Biochemist: The target is the tail protein from Isoptericola: MTDDPARPGADEVFTFPSRPGWIFWPAGLNPAGWGDVAAEVPGGENDDAVIAAVRAVDERATGAGDAWGAGIWFDPANDHRPTASLLVRTFRARGDVTKAFRRAVKGARRVPRIPGVVVDGYTSDSVETGSGPLLVQVVDTSDATTGQVLHTWRLSLFPLSRDEVVEIECDTPYSHLVDQVEDEISVLVNGSTYARLEVS

The starting minibinder is: MKLLLYDDGDKFLLNPHKSGDRVILFAVPKNPNNIHFFRIRVDDDDDDGDDDDDELVKKALEKFKKYYKALKKKEKEE

A model of the two together, with the target as the first chain:
């Protein structure tokens, strides 16, 4: 960990546009909090499957240590089933966000190696957004033991004139819904903003 | 710890977290147009040794309410 003479972790806000079927919450809740989140789905506070889905995503976010937001897409076209999971986290770019972006792009050219997982497909690309350059990595995997498939989008936003990188990680196990999940991610990210906040 | 807070007709899911002598508040207010993920920090500047966790959480909540009120006002003007 690097000590910065300026106070690290300035007050921040990251924003997505609202979309039907998405539920978001601050990561690291307790059982009462999982119920409160589940209540945003009609009948969800009494639905063990919805509560279990919220718990699983929240526990994954807590285990990551750096996540400050979590979400689930209850796709209306998928019978409102939990279809995709999303995490929002930030980490500090060391000094120069432009150099950090270039390094990240270069590193992303290599196919990731993940213990216990077969990488079935991988792409990386970068695009410009209104908030800064965005690195997009798409990873398709299979669990080496079970064969369970997972499709993952890892999006790293490098906000202009900032020292924080916003990382969005979204995944779905539903191979037939990958295009719909990708469309949702595109809308969320293209409409997203990041800002530092100052106390007056 | 989880807080469900009503203020000025709005509902908030809040997750204050203490790390050392800091409180970090993660907040996702319920807003029909936008989903805002807040990360707000307060440090214990007062070294009185009896450090009141409730006081630091109150400071974080006051910062959050100020930020959110300003943000909500800006959204209405647009």
């Amino acid at each position: 960990m690097t000590d910065d003479p300026a106070r690290p972790g300035a007050d921040e806000v990251f924003t997505f546009p609202s979309r039907p079927g998405w539920i978001f919450w601050p990561a690291g809740l307790n059982p009462a909090g999982w119920g409160d989140v589940a209540a945003e789905v009609p009948g969800g506070e009494n639905d063990d499957a919805v509560i279990a889905a919220v718990r699983a995503v929240d526990e994954r976010a807590t285990g990551a240590g750096d996540a400050w937001g979590a979400g689930i897409w209850f796709d209306p076209a998928n019978d409102h089933r939990p279809t995709a999971s999303l995490l929002v986290r930030t980490f500090r770019a060391r000094g120069d966000v432009t150099k950090a972006f270039r390094r990240a792009v270069k590193g992303a050219r290599r196919v990731p190696r993940i213990p216990g997982v077969v990488v079935d497909g991988y792409t990386s690309d970068s695009v410009e957004t209104g908030s800064g350059p965005l690195l997009v990595q798409v990873v398709d995997t299979s669990d080496a033991t079970t064969g369970q498939v997972l499709h993952t989008w890892r999006l790293s936003l490098f906000p202009l004139s900032r020292d924080e990188v916003v990382e969005i990680e979204c995944d779905t196990p539903y191979s037939h819904l990958v295009d719909q999940v990708e469309d949702e991610i595109s809308v969320l990210v293209n409409g997203s903003t990041y800002a530092r906040l100052e106390v007056s | 710890m989880k807080l469900l807070l009503y203020d000025d007709g709005d509902k908030f899911l809040l997750n204050p977290h203490k790390s050392g002598d800091r409180v970090i508040l993660f907040a996702v207010p319920k807003n029909p147009n936008n989903i805002h993920f807040f990360r707000i920090r307060v440090d214990d500047d007062d070294d009185d040794g009896d450090d009141d966790d409730d006081e630091l959480v109150k400071k974080a909540l006051e910062k959050f309410k100020k930020y959110y009120k300003a943000l909500k006002k800006k959204e209405k003007e647009e």

Structural biologist: Every structure and outcome here is a computed prediction, with nothing measured in a lab.

Biochemist: Tell me whether the binder mutations N34Q, I40G and K63M leave binding better or worse than at the start.

Structural biologist: Far worse, by prediction. Originally N34 rests against target T15, I40 against target D11, and K63 forms a salt bridge with that aspartate. The variant has no reliable placement. Glycine may loosen the binder's fourth strand, and methionine cannot keep the charge pair, but their effects aren't separable.

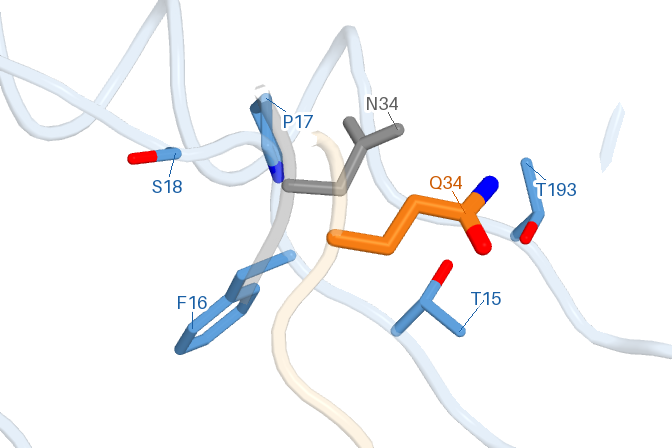
Binder N34Q near target T15, F16 and S18, with the old side chain gray, the new one orange and target residues blue. The close-ups each come from a single predicted structure, whose polar contacts are dashed; the description keeps to bonds found in a majority of the models.

Biochemist: Does the F38P, R41I variant bind less well than the working design, still our starting sequence?

Structural biologist: Yes, it is predicted to bind much less well. F38 lies against target V13 and L197, while R41 hydrogen-bonds to target G9 and D11. The new contacts are uncertain. Both positions belong to the fourth strand, which pairs with a target strand, and proline plausibly distorts that pairing.

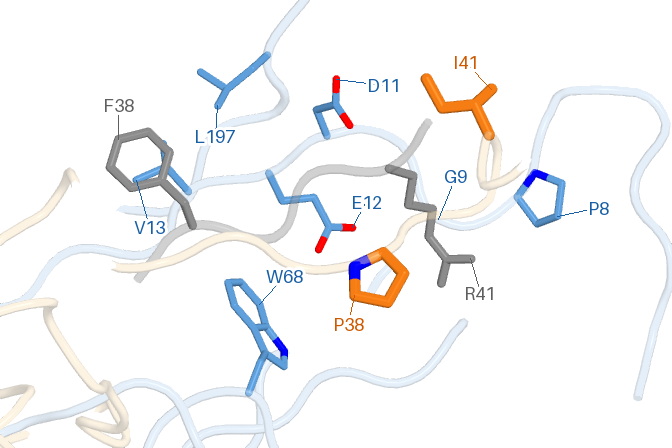
Binder R41I and F38P overlaid on the earlier pose, near target G9, D11, V13 and L197.

Biochemist: Any binding benefit from I40A with Y67H?

Structural biologist: None, they're a large predicted liability. Y67, on the binder's helix, hydrogen-bonds to target D11 and nestles against target L197, E198 and V199. I40 touches that same aspartate. No dependable complex emerges, perhaps because two smaller side chains leave this patch underfilled.

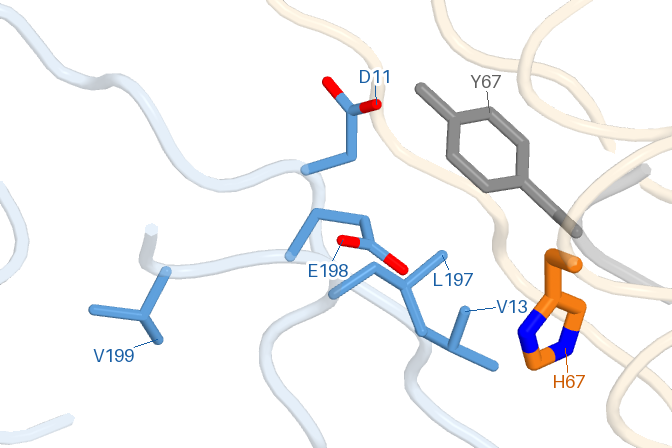
Binder Y67H beside target D11, L197, E198 and V199.

Biochemist: What's your verdict on K2E with F37N: a help, a hindrance, or neither?

Structural biologist: A major hindrance, as modelled. K2 only grazes target N30, but F37 sits among target F14, F16, F24, G69 and V88. The variant finds no convincing position, and I suspect a small, polar asparagine is a poor substitute in that hydrophobic pocket.

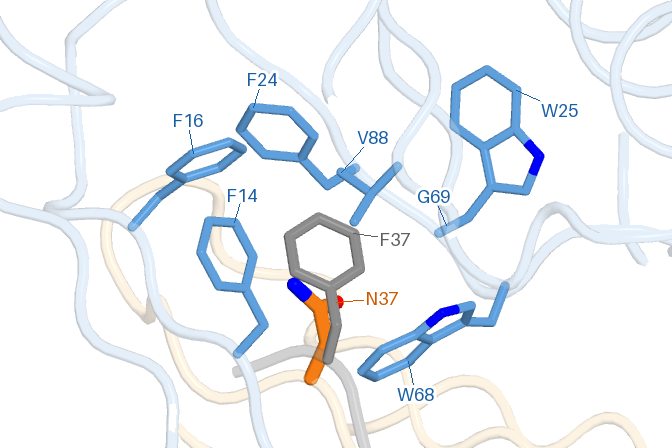
Binder F37N superimposed on the earlier pose, among target F14, F16, F24 and V88.

Biochemist: Do F26S and F37R leave binding better or worse?

Structural biologist: Much worse in the prediction. F26, on the third strand, leans on target W68, so this round removes two aromatic contacts. Where the replacements sit is unclear, though burying arginine's charge among the target's phenylalanines would probably be costly.

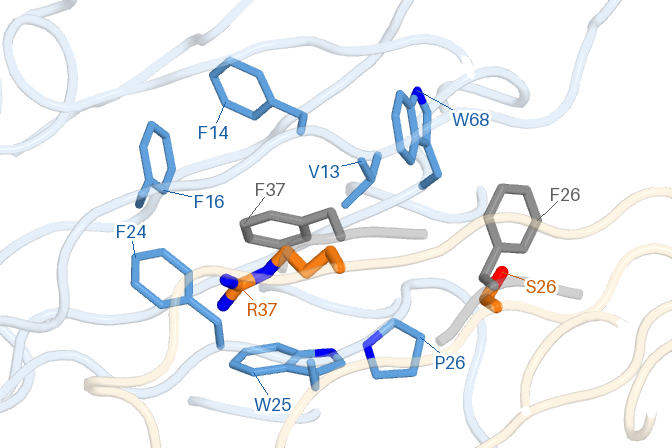
Binder F37R and F26S overlaid on the earlier pose, near target F14, F24 and W68.

Biochemist: Does the N15H, F38E variant bind less well?

Structural biologist: Yes, expected binding drops sharply. N15, on the second strand, hydrogen-bonds to the backbone of target A27 and G28. Histidine may not fit there, and glutamate seems ill suited to replace F38 against the target's nonpolar V13 and L197. Without a trustworthy pose, both remain guesses.

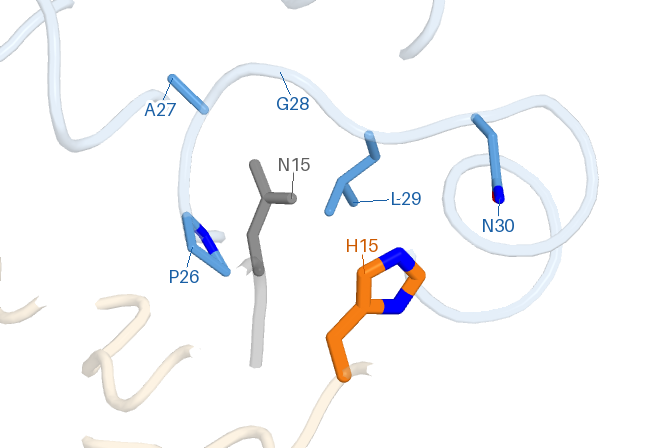
Binder N15H placed on the earlier pose, beside target P26, A27, G28 and L29.

Biochemist: Any benefit from I35T with I40T?

Structural biologist: None, the computed penalty is severe. I35 touches target S18 and F24, and I40 touches target D11, whereas the threonines can't be placed with confidence. Threonine keeps the branching that strands like, so lost hydrophobic surface may be the trouble.

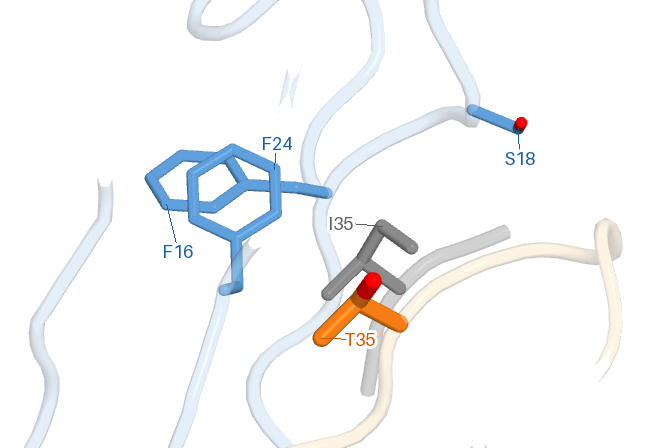
Binder I35T near target F16, S18 and F24.

Biochemist: Are K11L and I35V a help, a hindrance, or neither?

Structural biologist: A predicted help, and both enter the working design. V35 keeps the backbone hydrogen bond to target F16 and the contact with target F24, but gives up packing against target S18. Binder position 11 has no consistent target contact before or after, so the contacts don't explain the gain.

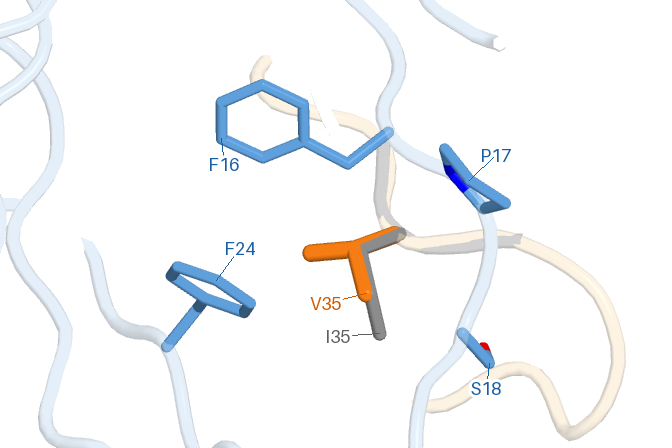
Binder I35V near target F16, P17, S18 and F24.

Biochemist: Tell me whether N15E and Y67A leave binding better or worse than this new working design.

Structural biologist: Far worse, as computed. E15 loses asparagine's hold on target P26 through L29. A67 merely brushes target L197 and V199, without tyrosine's hydrogen bond to target D11, and binder L13 also leaves target W25. Weakening two separate patches probably accounts for the drop.

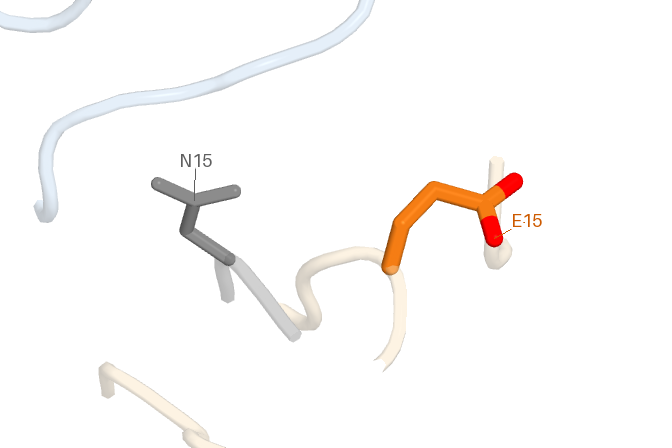
Binder N15E, with the old binder overlaid on the new pose and no target residue close enough to draw.

Biochemist: Does the variant with L3S, A27V and R39F bind less well?

Structural biologist: Yes, modelled binding is far weaker. F39 keeps the backbone bond to target E12 but trades arginine's contact with target W68 for packing against target E12, T90 and E164. V27 loses a faint touch on target P26, and binder position 3 makes no steady contact either way. The whole binder shifts, which any of the three could cause.

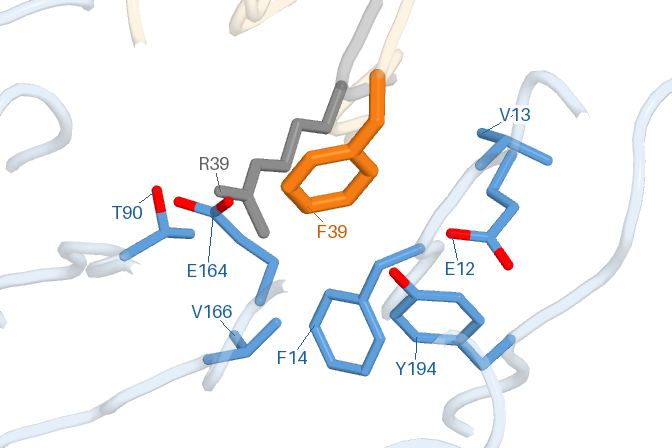
Binder R39F near target E12, T90 and E164, with the old binder overlaid on the new pose.

Biochemist: Any binding benefit from R22M with F38W?

Structural biologist: None, they're predicted to cost a great deal. M22 loses arginine's hydrogen bond to the backbone of target P5. W38 still meets target V13 and L197, but binder V28 leaves target W25 and P26 while binder F26 gains target F24 and W25. The bulkier ring may force that rearrangement, though R22M could contribute.

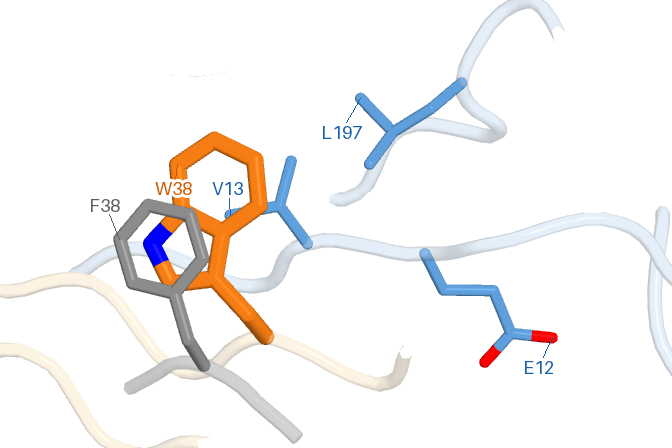
Binder F38W beside target E12, V13 and L197.

Biochemist: Could you give me your verdict on K2Y, N15T and F26Y?

Structural biologist: A help, by prediction, and all three carry forward. Where K2 has no lasting contact, Y2 lies along target L29, N30, A32 and G33 and hydrogen-bonds to target D36. T15 covers target P26 through L29, keeping the bond to A27 but not G28. Y26 retains target W68 and adds target P26. Binder H17 gains a bond to target A27, while binder L13 loses target W25. The broader footprint probably helps, but no single mutation can take the credit.

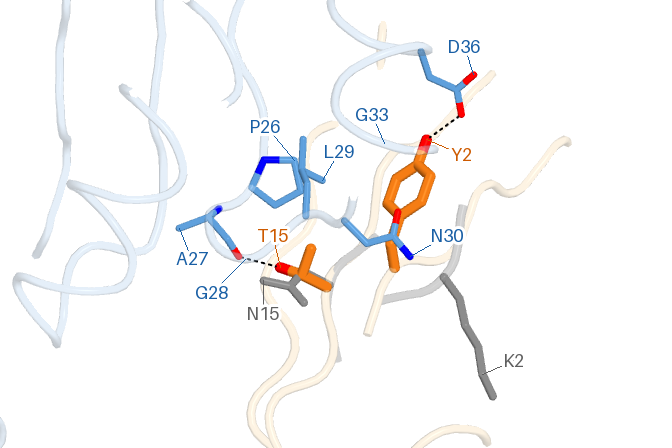
Binder N15T and K2Y near target A27, L29, N30, G33 and D36.

Biochemist: Do F37R and R39H leave that working design binding better or worse?

Structural biologist: Far worse, predictions say. F37 fills the aromatic pocket, and R39 now forms salt bridges with target D3 and E12. The variant has no well-defined docking. This again fits a pocket that rejects charge, although R39H clouds the attribution.

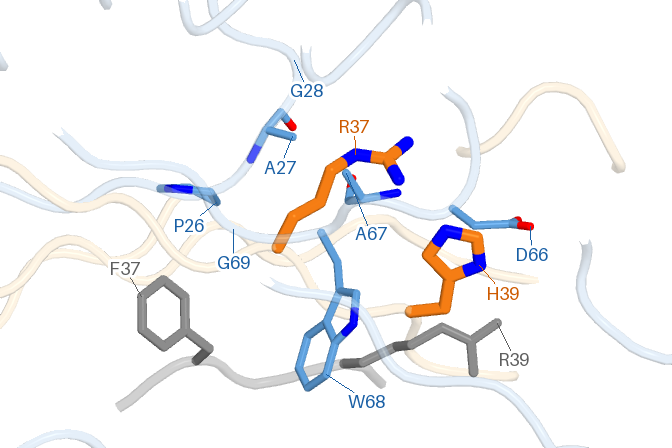
Binder F37R and R39H overlaid on the earlier pose, with target P26, A67, W68 and G69.

Biochemist: Does the V28T, R41A, K63H variant bind less well?

Structural biologist: Yes, by a wide computed margin. V28 sits against target W25 and P26, while R41 and K63 pair with target D3 and D11 respectively. The replacements' contacts are unresolved. Adding a hydroxyl at a nonpolar contact and removing positive charges near aspartates could both hurt.

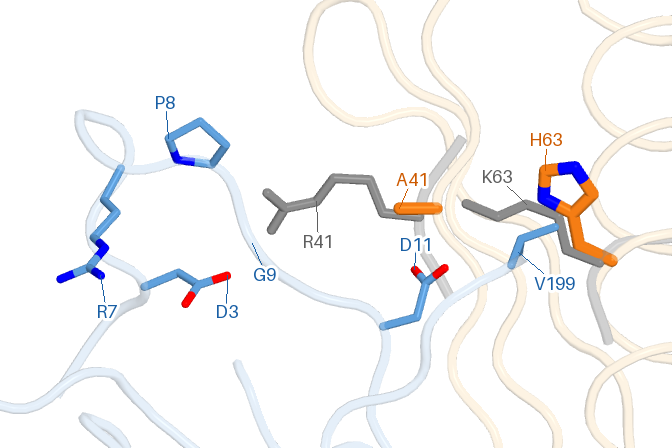
Binder R41A and K63H superimposed on the earlier pose, near target D3, G9, D11 and V199.

Biochemist: Any benefit from N33K with R39N?

Structural biologist: No predicted benefit, no harm, so the working design stays. K33 and N39 keep their backbone pairing with target S18 and E12. Arginine's salt bridges and its contact with target W68 disappear, and binder T15 loses some contacts, but binder L4 reaches target D36, and binder Y6 and L11 reach target E40. Those gains may compensate, or the backbone may matter most at these two positions.

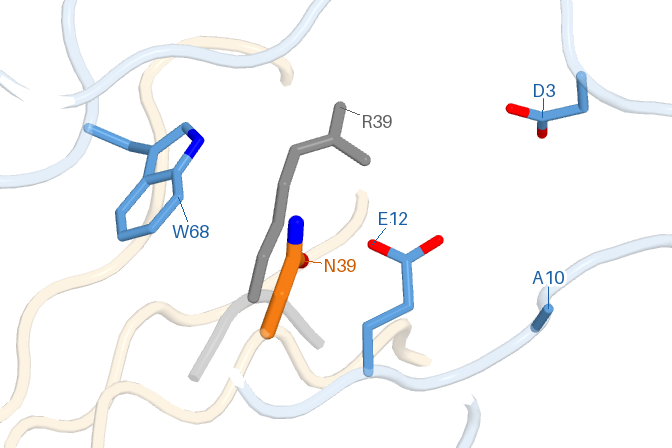
Binder R39N near target D3, E12 and W68.

Biochemist: Are K30Y and F37D a help, a hindrance, or neither?

Structural biologist: A large hindrance, as modelled. K30, in a binder loop, bonds to the backbone of target F24 and forms a salt bridge with target E40. No credible bound arrangement remains. Tyrosine lacks that charge, and aspartate presumably suits the pocket around binder F37 no better than arginine.

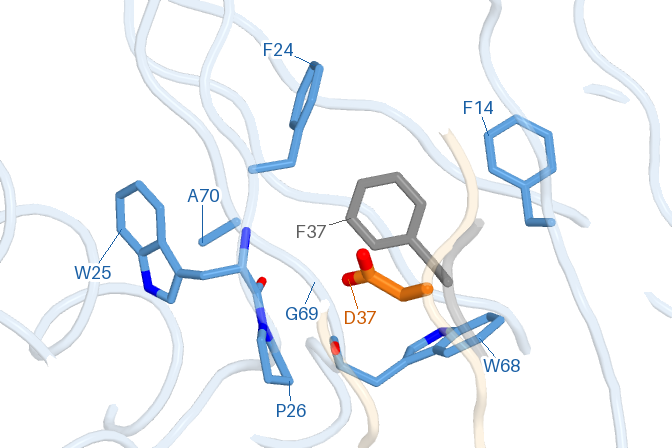
Binder F37D placed on the earlier pose, near target F14, F24, W68 and G69.

Biochemist: Tell me whether Y26K, F37R and R39H leave binding better or worse.

Structural biologist: Much worse, by prediction. This round removes Y26's ring from target P26 and W68, along with the pocket phenylalanine and R39's salt bridges, and the binder's position becomes uncertain. F37R with R39H already fares very badly, so we learn little about Y26K itself.

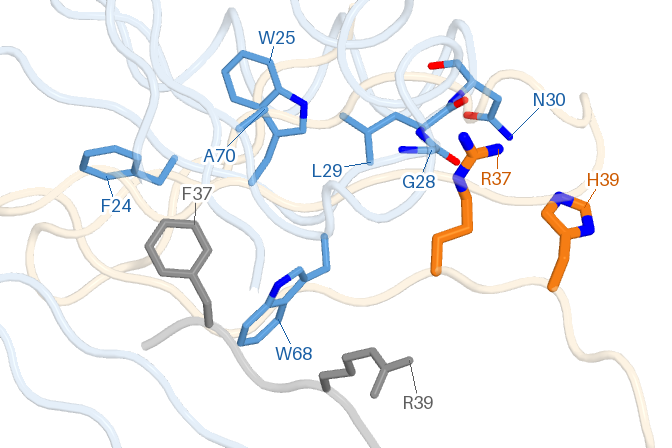
Binder F37R and R39H overlaid on the earlier pose, with target F24, W25, L29 and W68.

Biochemist: Which design comes out best overall?

Structural biologist: The one carrying K2Y, K11L, N15T, F26Y and I35V. It has a confidently modelled interface and is predicted to bind far better than the start: MYLLLYDDGDLFLLTPHKSGDRVILYAVPKNPNNVHFFRIRVDDDDDDGDDDDDELVKKALEKFKKYYKALKKKEKEE

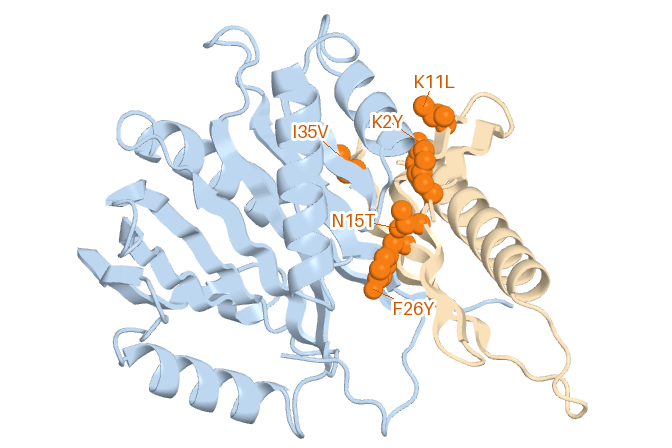
The whole final complex, with the target pale blue, the binder pale orange and the side chains changed from the start as orange spheres.

Biochemist: So what does this target want from a binder?

Structural biologist: The predictions favor a strand whose positions 35, 37 and 39 pair with the backbone of target F16, F14 and E12. On the binder, they favor phenylalanine at 37 for the aromatic pocket, phenylalanine at 38 against target V13 and L197, and branched hydrophobic residues at 35 and 40. Positions 33 and 39 tolerate at least lysine and asparagine together.

Around that strand, the favored binder has tyrosines at 2, 26 and 67, reaching target D36, W68 and D11 respectively, with compact T15 and V28 beside target P26. Its positive K30, R41 and K63 face target E40, D3 and D11.

The predictions argue against polar or charged residues at binder position 37, proline, glutamate or tryptophan at 38, smaller side chains at 40 or 67, and removing those three positive charges. Every round combines mutations, so these preferences are inferences, with keeping F37 the most often supported.